Nanobody mutations at the surface of a bacterial carbonic anhydrase

The target is a bacterial carbonic anhydrase, an enzyme that interconverts carbon dioxide and bicarbonate. The site covers the strands near its C-terminus, the end of the chain and the neighbouring helices.

Target sequence: MSEHQCDALVVCCIDFRFQKYIRDWTDKNLTGKNYDLIGFAGSTKDLDMVLKQIEISVKLHEIKQIVLIHHEDCGAYGVESMPERHAQDLKKAKQEINTKYPEVRVYLYYLHLDGRFEQII

Starting nanobody: EVQLVESGGGLVQPGGSLTLSCAASGFTFSSWIMAWYRQAPGKKRELVAAIEGYGGTDYMDSVKGRFTISRDNAKNSVYLQMNSLRAEDTAVYYCARYGDLSDDADSWGQGTLVTVSS

Backbone model:
Amino acid sequence: MSEHQCDALVVCCIDFRFQKYIRDWTDKNLTGKNYDLIGFAGSTKDLDMVLKQIEISVKLHEIKQIVLIHHEDCGAYGVESMPERHAQDLKKAKQEINTKYPEVRVYLYYLHLDGRFEQII
Amino acid sequence: EVQLVESGGGLVQPGGSLTLSCAASGFTFSSWIMAWYRQAPGKKRELVAAIEGYGGTDYMDSVKGRFTISRDNAKNSVYLQMNSLRAEDTAVYYCARYGDLSDDADSWGQGTLVTVSS
Repeated sequence: MSEHQCDALVVCCIDFRFQKYIRDWTDKNLTGKNYDLIGFAGSTKDLDMVLKQIEISVKLHEIKQIVLIHHEDCGAYGVESMPERHAQDLKKAKQEINTKYPEVRVYLYYLHLDGRFEQII
Repeated sequence: EVQLVESGGGLVQPGGSLTLSCAASGFTFSSWIMAWYRQAPGKKRELVAAIEGYGGTDYMDSVKGRFTISRDNAKNSVYLQMNSLRAEDTAVYYCARYGDLSDDADSWGQGTLVTVSS
């Protein structure tokens, strides 16, 4: 059996408009690192489902960090796709992940339609 | 190259007010978390306040209600309004920017001294 370890997990939405931006960003910011990728409609919006997948990545691949990405104009959010709501959901997800996996670093980003990554605390 | 230049430090009496300013250049300012840290003599540098690109804020407990962080993205500037100053607020205050994939600041200004003394 091959070694099953990687450095990071990236969680993002399935939205086709953002995949090149995300790939370019990960090529720059995770240079030389392997990472798992989860594409899920609304990203962390359905947190219970995303947490099940995160558990697999943590336990099977022993990841050290998680990057959670929401984006502007998210179809899964509909009219509720506002920056404040995305930031709220990202922060909630980070809190729940840190409770379960306190040694895993979690980083939060809101991705704008023009490709700009805005960091959330 | 990231540059952060603080101004507005000085001597002020207890109970007084002071506004710190930080001019930023060399990066897309509106996308980054900006922060103020302070370091008193003999103590570790500590986070005072942080502000997200479009307005979310966080403060250390001892300054809540007295200090207000703000930013003007059109001027690439971040501010710290300090009211009801106390002797224990005496410190060098540093403007800072958080790094990508980081829980902490990766870029710093030179600092501006605030002295609260009667």

All structures and binding outcomes here are computer predictions, not measurements. Numbering runs sequentially along each chain and follows no antibody scheme.

In the starting nanobody's CDR1, Ser31 hydrogen-bonds to target Arg116, and Ile33 rests against target Gln119 and Ile121. In CDR2, Glu52 forms a salt bridge with target Lys91. In CDR3, Leu101 lies against target Trp25, Asn29, Leu30 and Tyr107. Each step makes one mutation in the reference, meaning the best design so far, and is compared with it.

1. Ile33 to His, in CDR1, is predicted to be harmful. Isoleucine lays a branched hydrocarbon against target Gln119 and Ile121, whereas the histidine variant has no reliable modelled pose. A flat, polar ring may be a poor substitute for that packing.

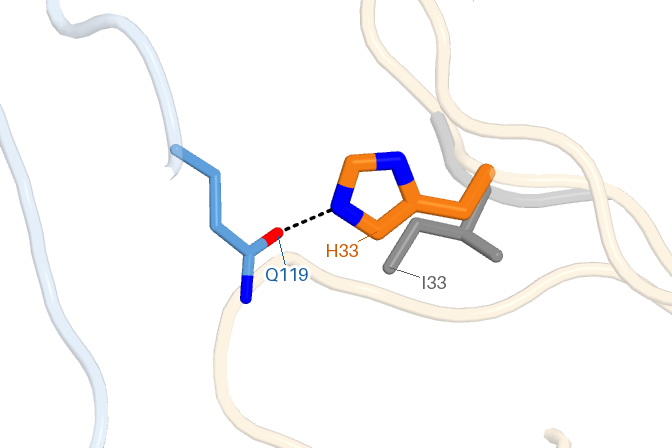
Ile33 to His near target Gln119, with the old binder overlaid on the new pose, the old side chain gray, the new one orange and the target blue. In every panel, a dashed line is a polar contact in that particular model; some don't hold up in repeat predictions, and the text doesn't count them.

2. Ile33 to Tyr is also predicted to be harmful. Tyrosine offers plenty of surface to replace isoleucine's contacts with target Gln119 and Ile121, yet the nanobody cannot be placed with confidence. The ring may be too large or the wrong shape.

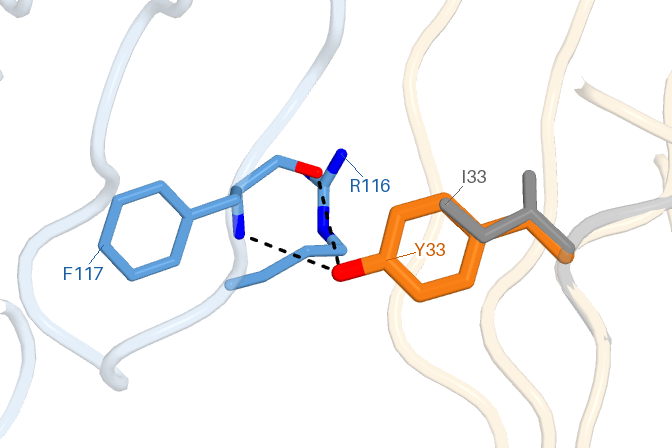
Ile33 to Tyr with target Arg116 and Phe117, the old binder overlaid on the new pose.

3. For Ser31 to His, in CDR1, the prediction is harmful. Serine sits against target Arg116 and hydrogen-bonds to it. The histidine complex is too uncertain to read contacts from, but a ring could plausibly crowd a spot that a small hydroxyl fits.

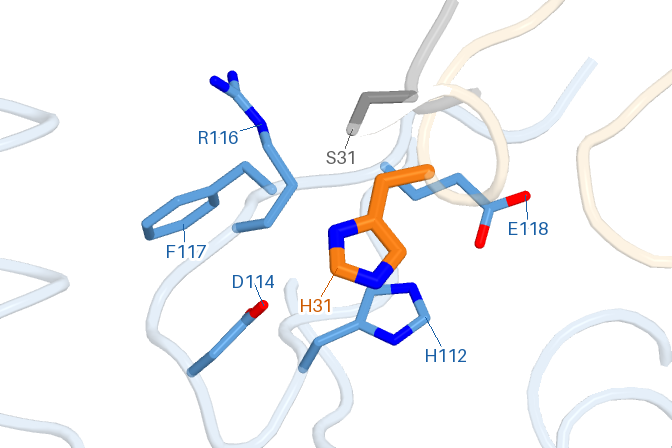
Ser31 to His beside target His112, Asp114, Arg116, Phe117 and Glu118.

4. Changing Leu101 to Val in CDR3 is expected to be harmful. Leucine touches target Trp25, Asn29, Leu30 and Tyr107, while its backbone hydrogen-bonds to target Tyr107 and Tyr109. Valine yields no dependable pose. It is also hydrophobic, but is one carbon shorter and branches closer to the backbone, so it may not reach across this largely nonpolar patch.

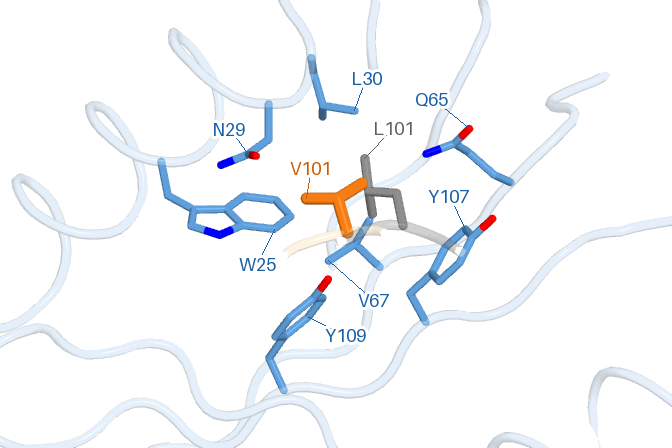
Leu101 to Val among target Trp25, Asn29, Leu30, Val67, Tyr107 and Tyr109.

5. Ile33 to Lys comes out as harmful in the prediction. No trustworthy arrangement replaces the packing against target Gln119 and Ile121. Taken with histidine and tyrosine, this suggests that the position prefers a compact, nonpolar side chain.

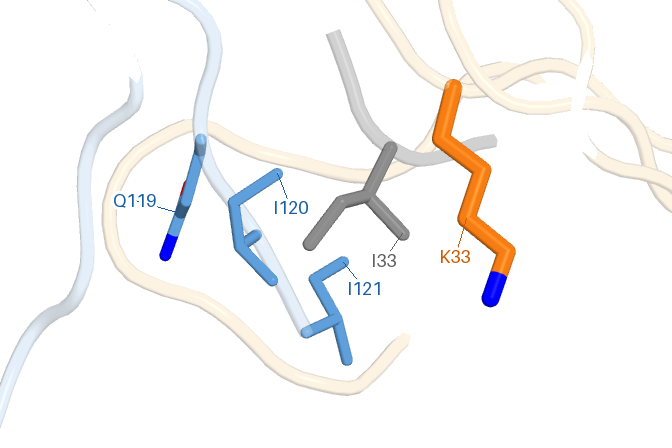
Ile33 to Lys next to target Gln119, Ile120 and Ile121.

6. In CDR2, Glu52 to Trp is predicted to be harmful. Glutamate pairs with target Lys91, lies against target Ile120 and Ile121, and hydrogen-bonds to the latter's backbone. Tryptophan leaves the pose unresolved, probably because it removes the negative charge and adds considerable bulk.

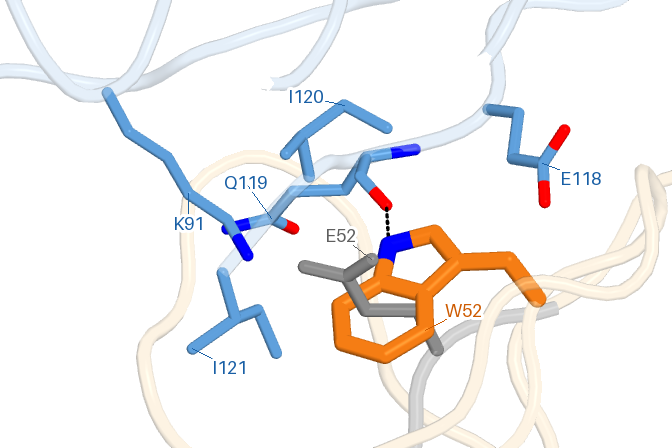
Glu52 to Trp with target Lys91 and the stretch from Glu118 to Ile121.

7. Gly99 to Asn, in CDR3, has a harmful predicted effect. Glycine only grazes target Gln119, so lost contacts do little to explain why the asparagine variant lacks a convincing pose. The loop may need glycine's small size or backbone freedom.

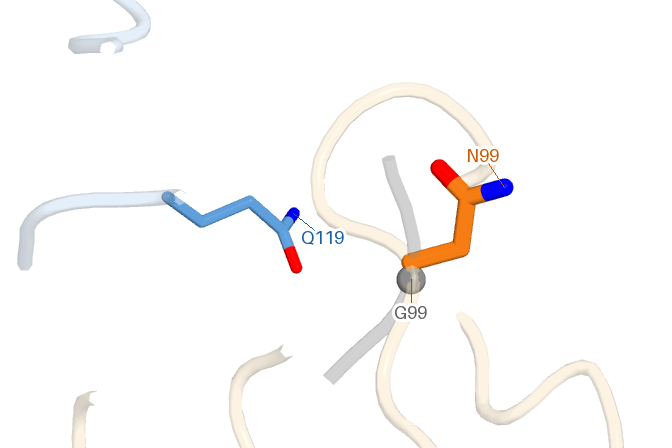
Gly99 to Asn beside target Gln119.

8. Gly53 to Asp, in CDR2, is predicted to be harmful, so the starting design remains the reference. Glycine makes marginal contact with target Glu118, and with aspartate the nanobody's placement is uncertain. Charge repulsion is one possible cause, though there may simply be little room for a side chain.

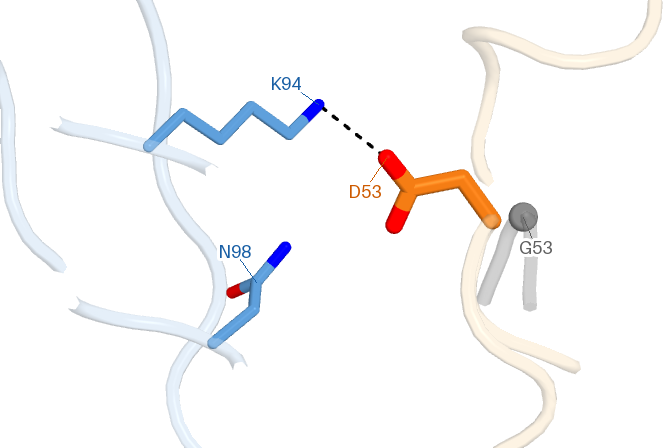
Gly53 to Asp with target Lys94 and Asn98, the old binder overlaid on the new pose.

9. Trp32 to Tyr, in CDR1, is predicted to be very helpful, and this variant becomes the reference. Tryptophan has no consistent contact with the target, while tyrosine settles against target Gln119. The backbones of nanobody Ile33 and Gly99 gain hydrogen bonds to that same glutamine, and nanobody Ser30 gains one to target Arg116. The bond from nanobody Asp100 to target Tyr109 is lost. A reasonable reading is that the smaller ring lets CDR1 and CDR3 close around the glutamine, spreading the benefit beyond the mutated residue.

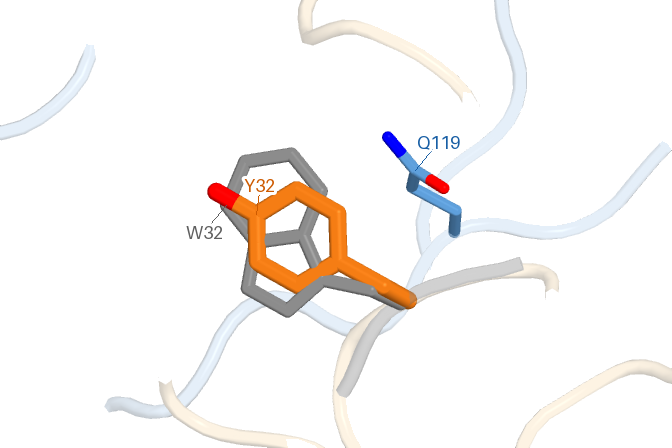
Trp32 to Tyr beside target Gln119.

10. Gly53 to Thr, made with Tyr32 in place, is predicted to be very harmful. In this reference, the glycine backbone hydrogen-bonds to target Glu118. Threonine presses against that glutamate without the bond, and nanobody Tyr54 loses its own backbone bond to it too. Together with the aspartate result, this suggests that a side chain here obstructs the close approach of the CDR2 backbone.

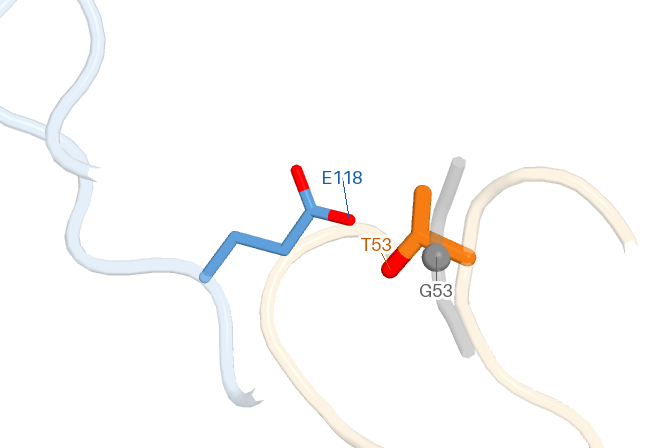
Gly53 to Thr beside target Glu118.

11. Glu52 to Asp is predicted to be helpful and joins Tyr32 in the reference. Aspartate keeps the salt bridge to target Lys91, the packing against target Ile120 and Ile121, and the bond to the Ile121 backbone. Nanobody Tyr54 swaps its backbone hydrogen bond to target Glu118 for a side-chain one, and nanobody Leu101 now reaches target Val67. Carrying the same charge on a shorter arm may let the nanobody seat more snugly.

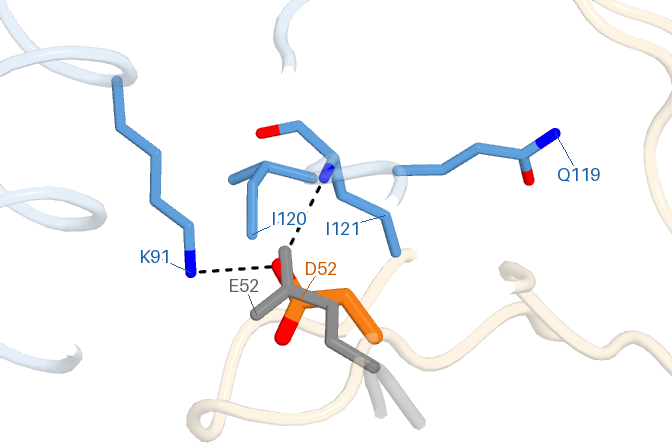
Glu52 to Asp with target Lys91, Gln119, Ile120 and Ile121.

12. For Asp52 to Tyr, the predicted effect is strongly harmful. Tyrosine can hydrogen-bond, but it cannot reproduce aspartate's salt bridge to target Lys91, and no reliable pose emerges. As with tryptophan, both lost charge and added bulk could contribute.

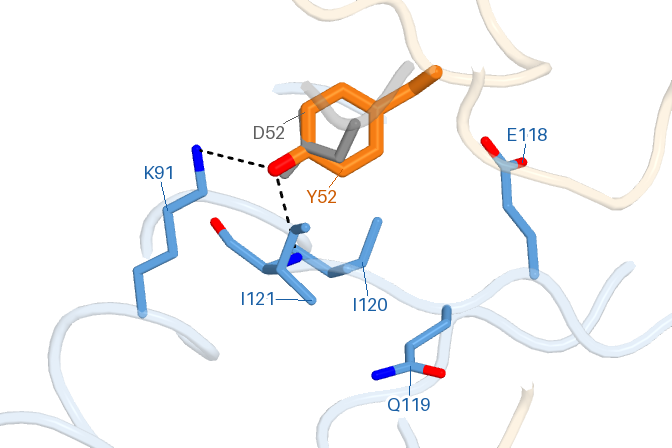
Asp52 to Tyr with target Lys91 and residues Glu118 to Ile121.

13. Asp52 to Leu is likewise predicted to be very harmful. Leucine branches much as aspartate does and might seem suited to target Ile120 and Ile121, yet the complex cannot be modelled confidently. This points to the carboxylate's polar bonds, with target Lys91 and the Ile121 backbone, as the likely requirement.

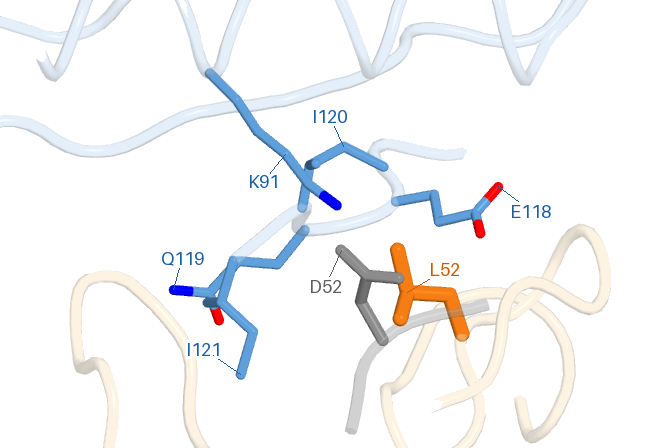
Asp52 to Leu near target Lys91, Glu118, Gln119, Ile120 and Ile121.

14. In CDR3, Ser102 to Leu is expected to be very harmful. Serine only brushes target Tyr107 in the current reference. Leucine contacts target Trp25, Asn29, Tyr107 and Tyr109, and its backbone hydrogen-bonds to Asn29. However, nanobody Leu101 loses target Leu30 and Val67, and nanobody Ser30 loses its bond to target Arg116. The new leucine appears to compete for its neighbour's patch, gaining local contacts at the expense of the wider fit.

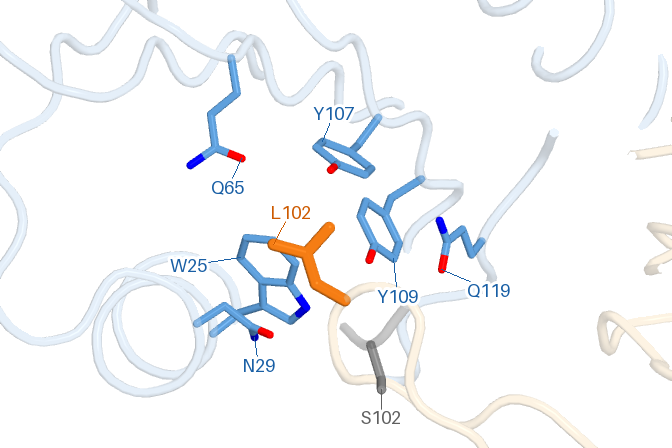
Ser102 to Leu with target Trp25, Asn29, Tyr107 and Tyr109, the old binder overlaid on the new pose.

15. Ser102 to Thr is predicted to be harmless, with essentially no change, and the reference keeps serine. Both residues make only glancing contact with target Tyr107. A small hydroxyl side chain seems to fit here without disturbing its neighbours.

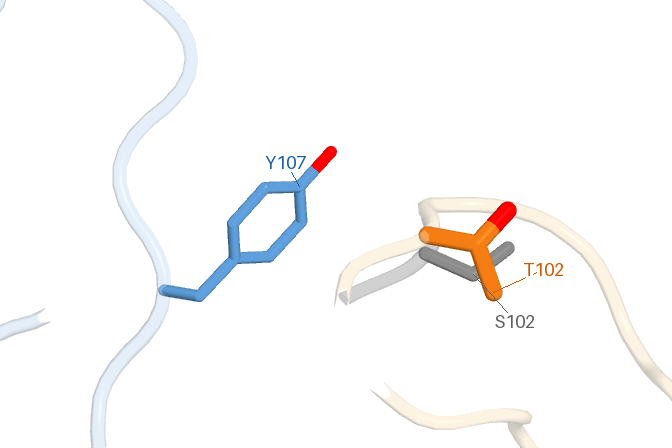
Ser102 to Thr beside target Tyr107.

16. Gly55 to Leu, in CDR2, is predicted to be harmful and is not kept. Glycine lies just within reach of target Lys91, while leucine finds no lasting partner on the target. The contacts do not explain much here, although the loop may favor a backbone shape that glycine adopts more easily.

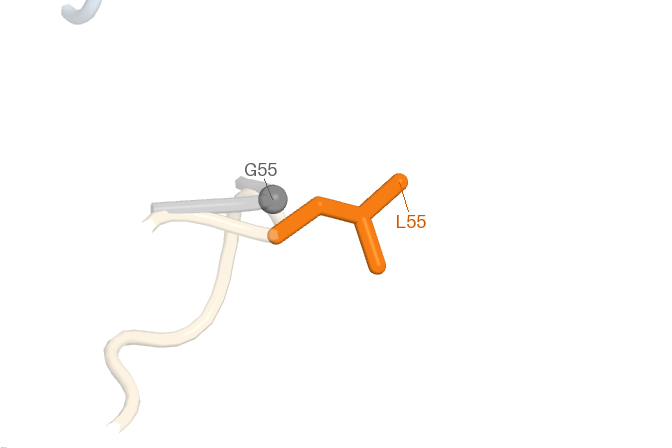
Gly55 to Leu, with no target residue close enough to be drawn.

The best design overall carries Trp32 to Tyr and Glu52 to Asp. It is predicted to bind far better than the starting nanobody, and its interface is modelled with confidence.

Its sequence is: EVQLVESGGGLVQPGGSLTLSCAASGFTFSSYIMAWYRQAPGKKRELVAAIDGYGGTDYMDSVKGRFTISRDNAKNSVYLQMNSLRAEDTAVYYCARYGDLSDDADSWGQGTLVTVSS

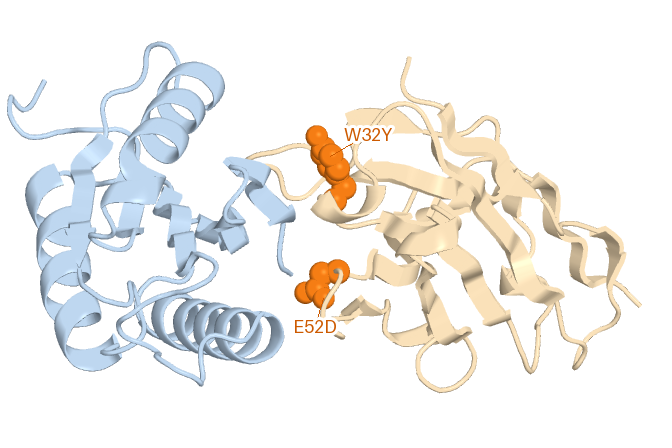
The whole final complex, with the target pale blue, the nanobody pale orange, and the Tyr32 and Asp52 side chains as orange spheres.

For this target, the predictions favor a binder that surrounds target Gln119. In the final model, nanobody Ser31, Ile33 and Tyr98 hydrogen-bond to it through their backbones, and Asp100 bonds to both it and target Tyr109. Tyrosine is strongly preferred to tryptophan at nanobody position 32, and position 33 does best with compact, nonpolar isoleucine. Small hydroxyl side chains at 30 and 31 engage target Arg116.

In CDR2, the predictions favor an acid at position 52 facing target Lys91, with aspartate ahead of glutamate. Nanobody Tyr54 adds a ring against target Pro83, Ala87, Glu118 and Ile120, though no mutation tests it. In CDR3, they favor leucine at 101 to span target Trp25, Asn29, Leu30, Val67 and Tyr107, with a small serine or threonine at 102.

The changes they disfavor in the nanobody are histidine at 31, rings or lysine at 33, bulky uncharged residues at 52, the shorter valine at 101 and a second leucine at 102. Glycines 53, 55 and 99 also look worth keeping, since every replacement tried is predicted to be harmful even where the glycine hardly meets the target.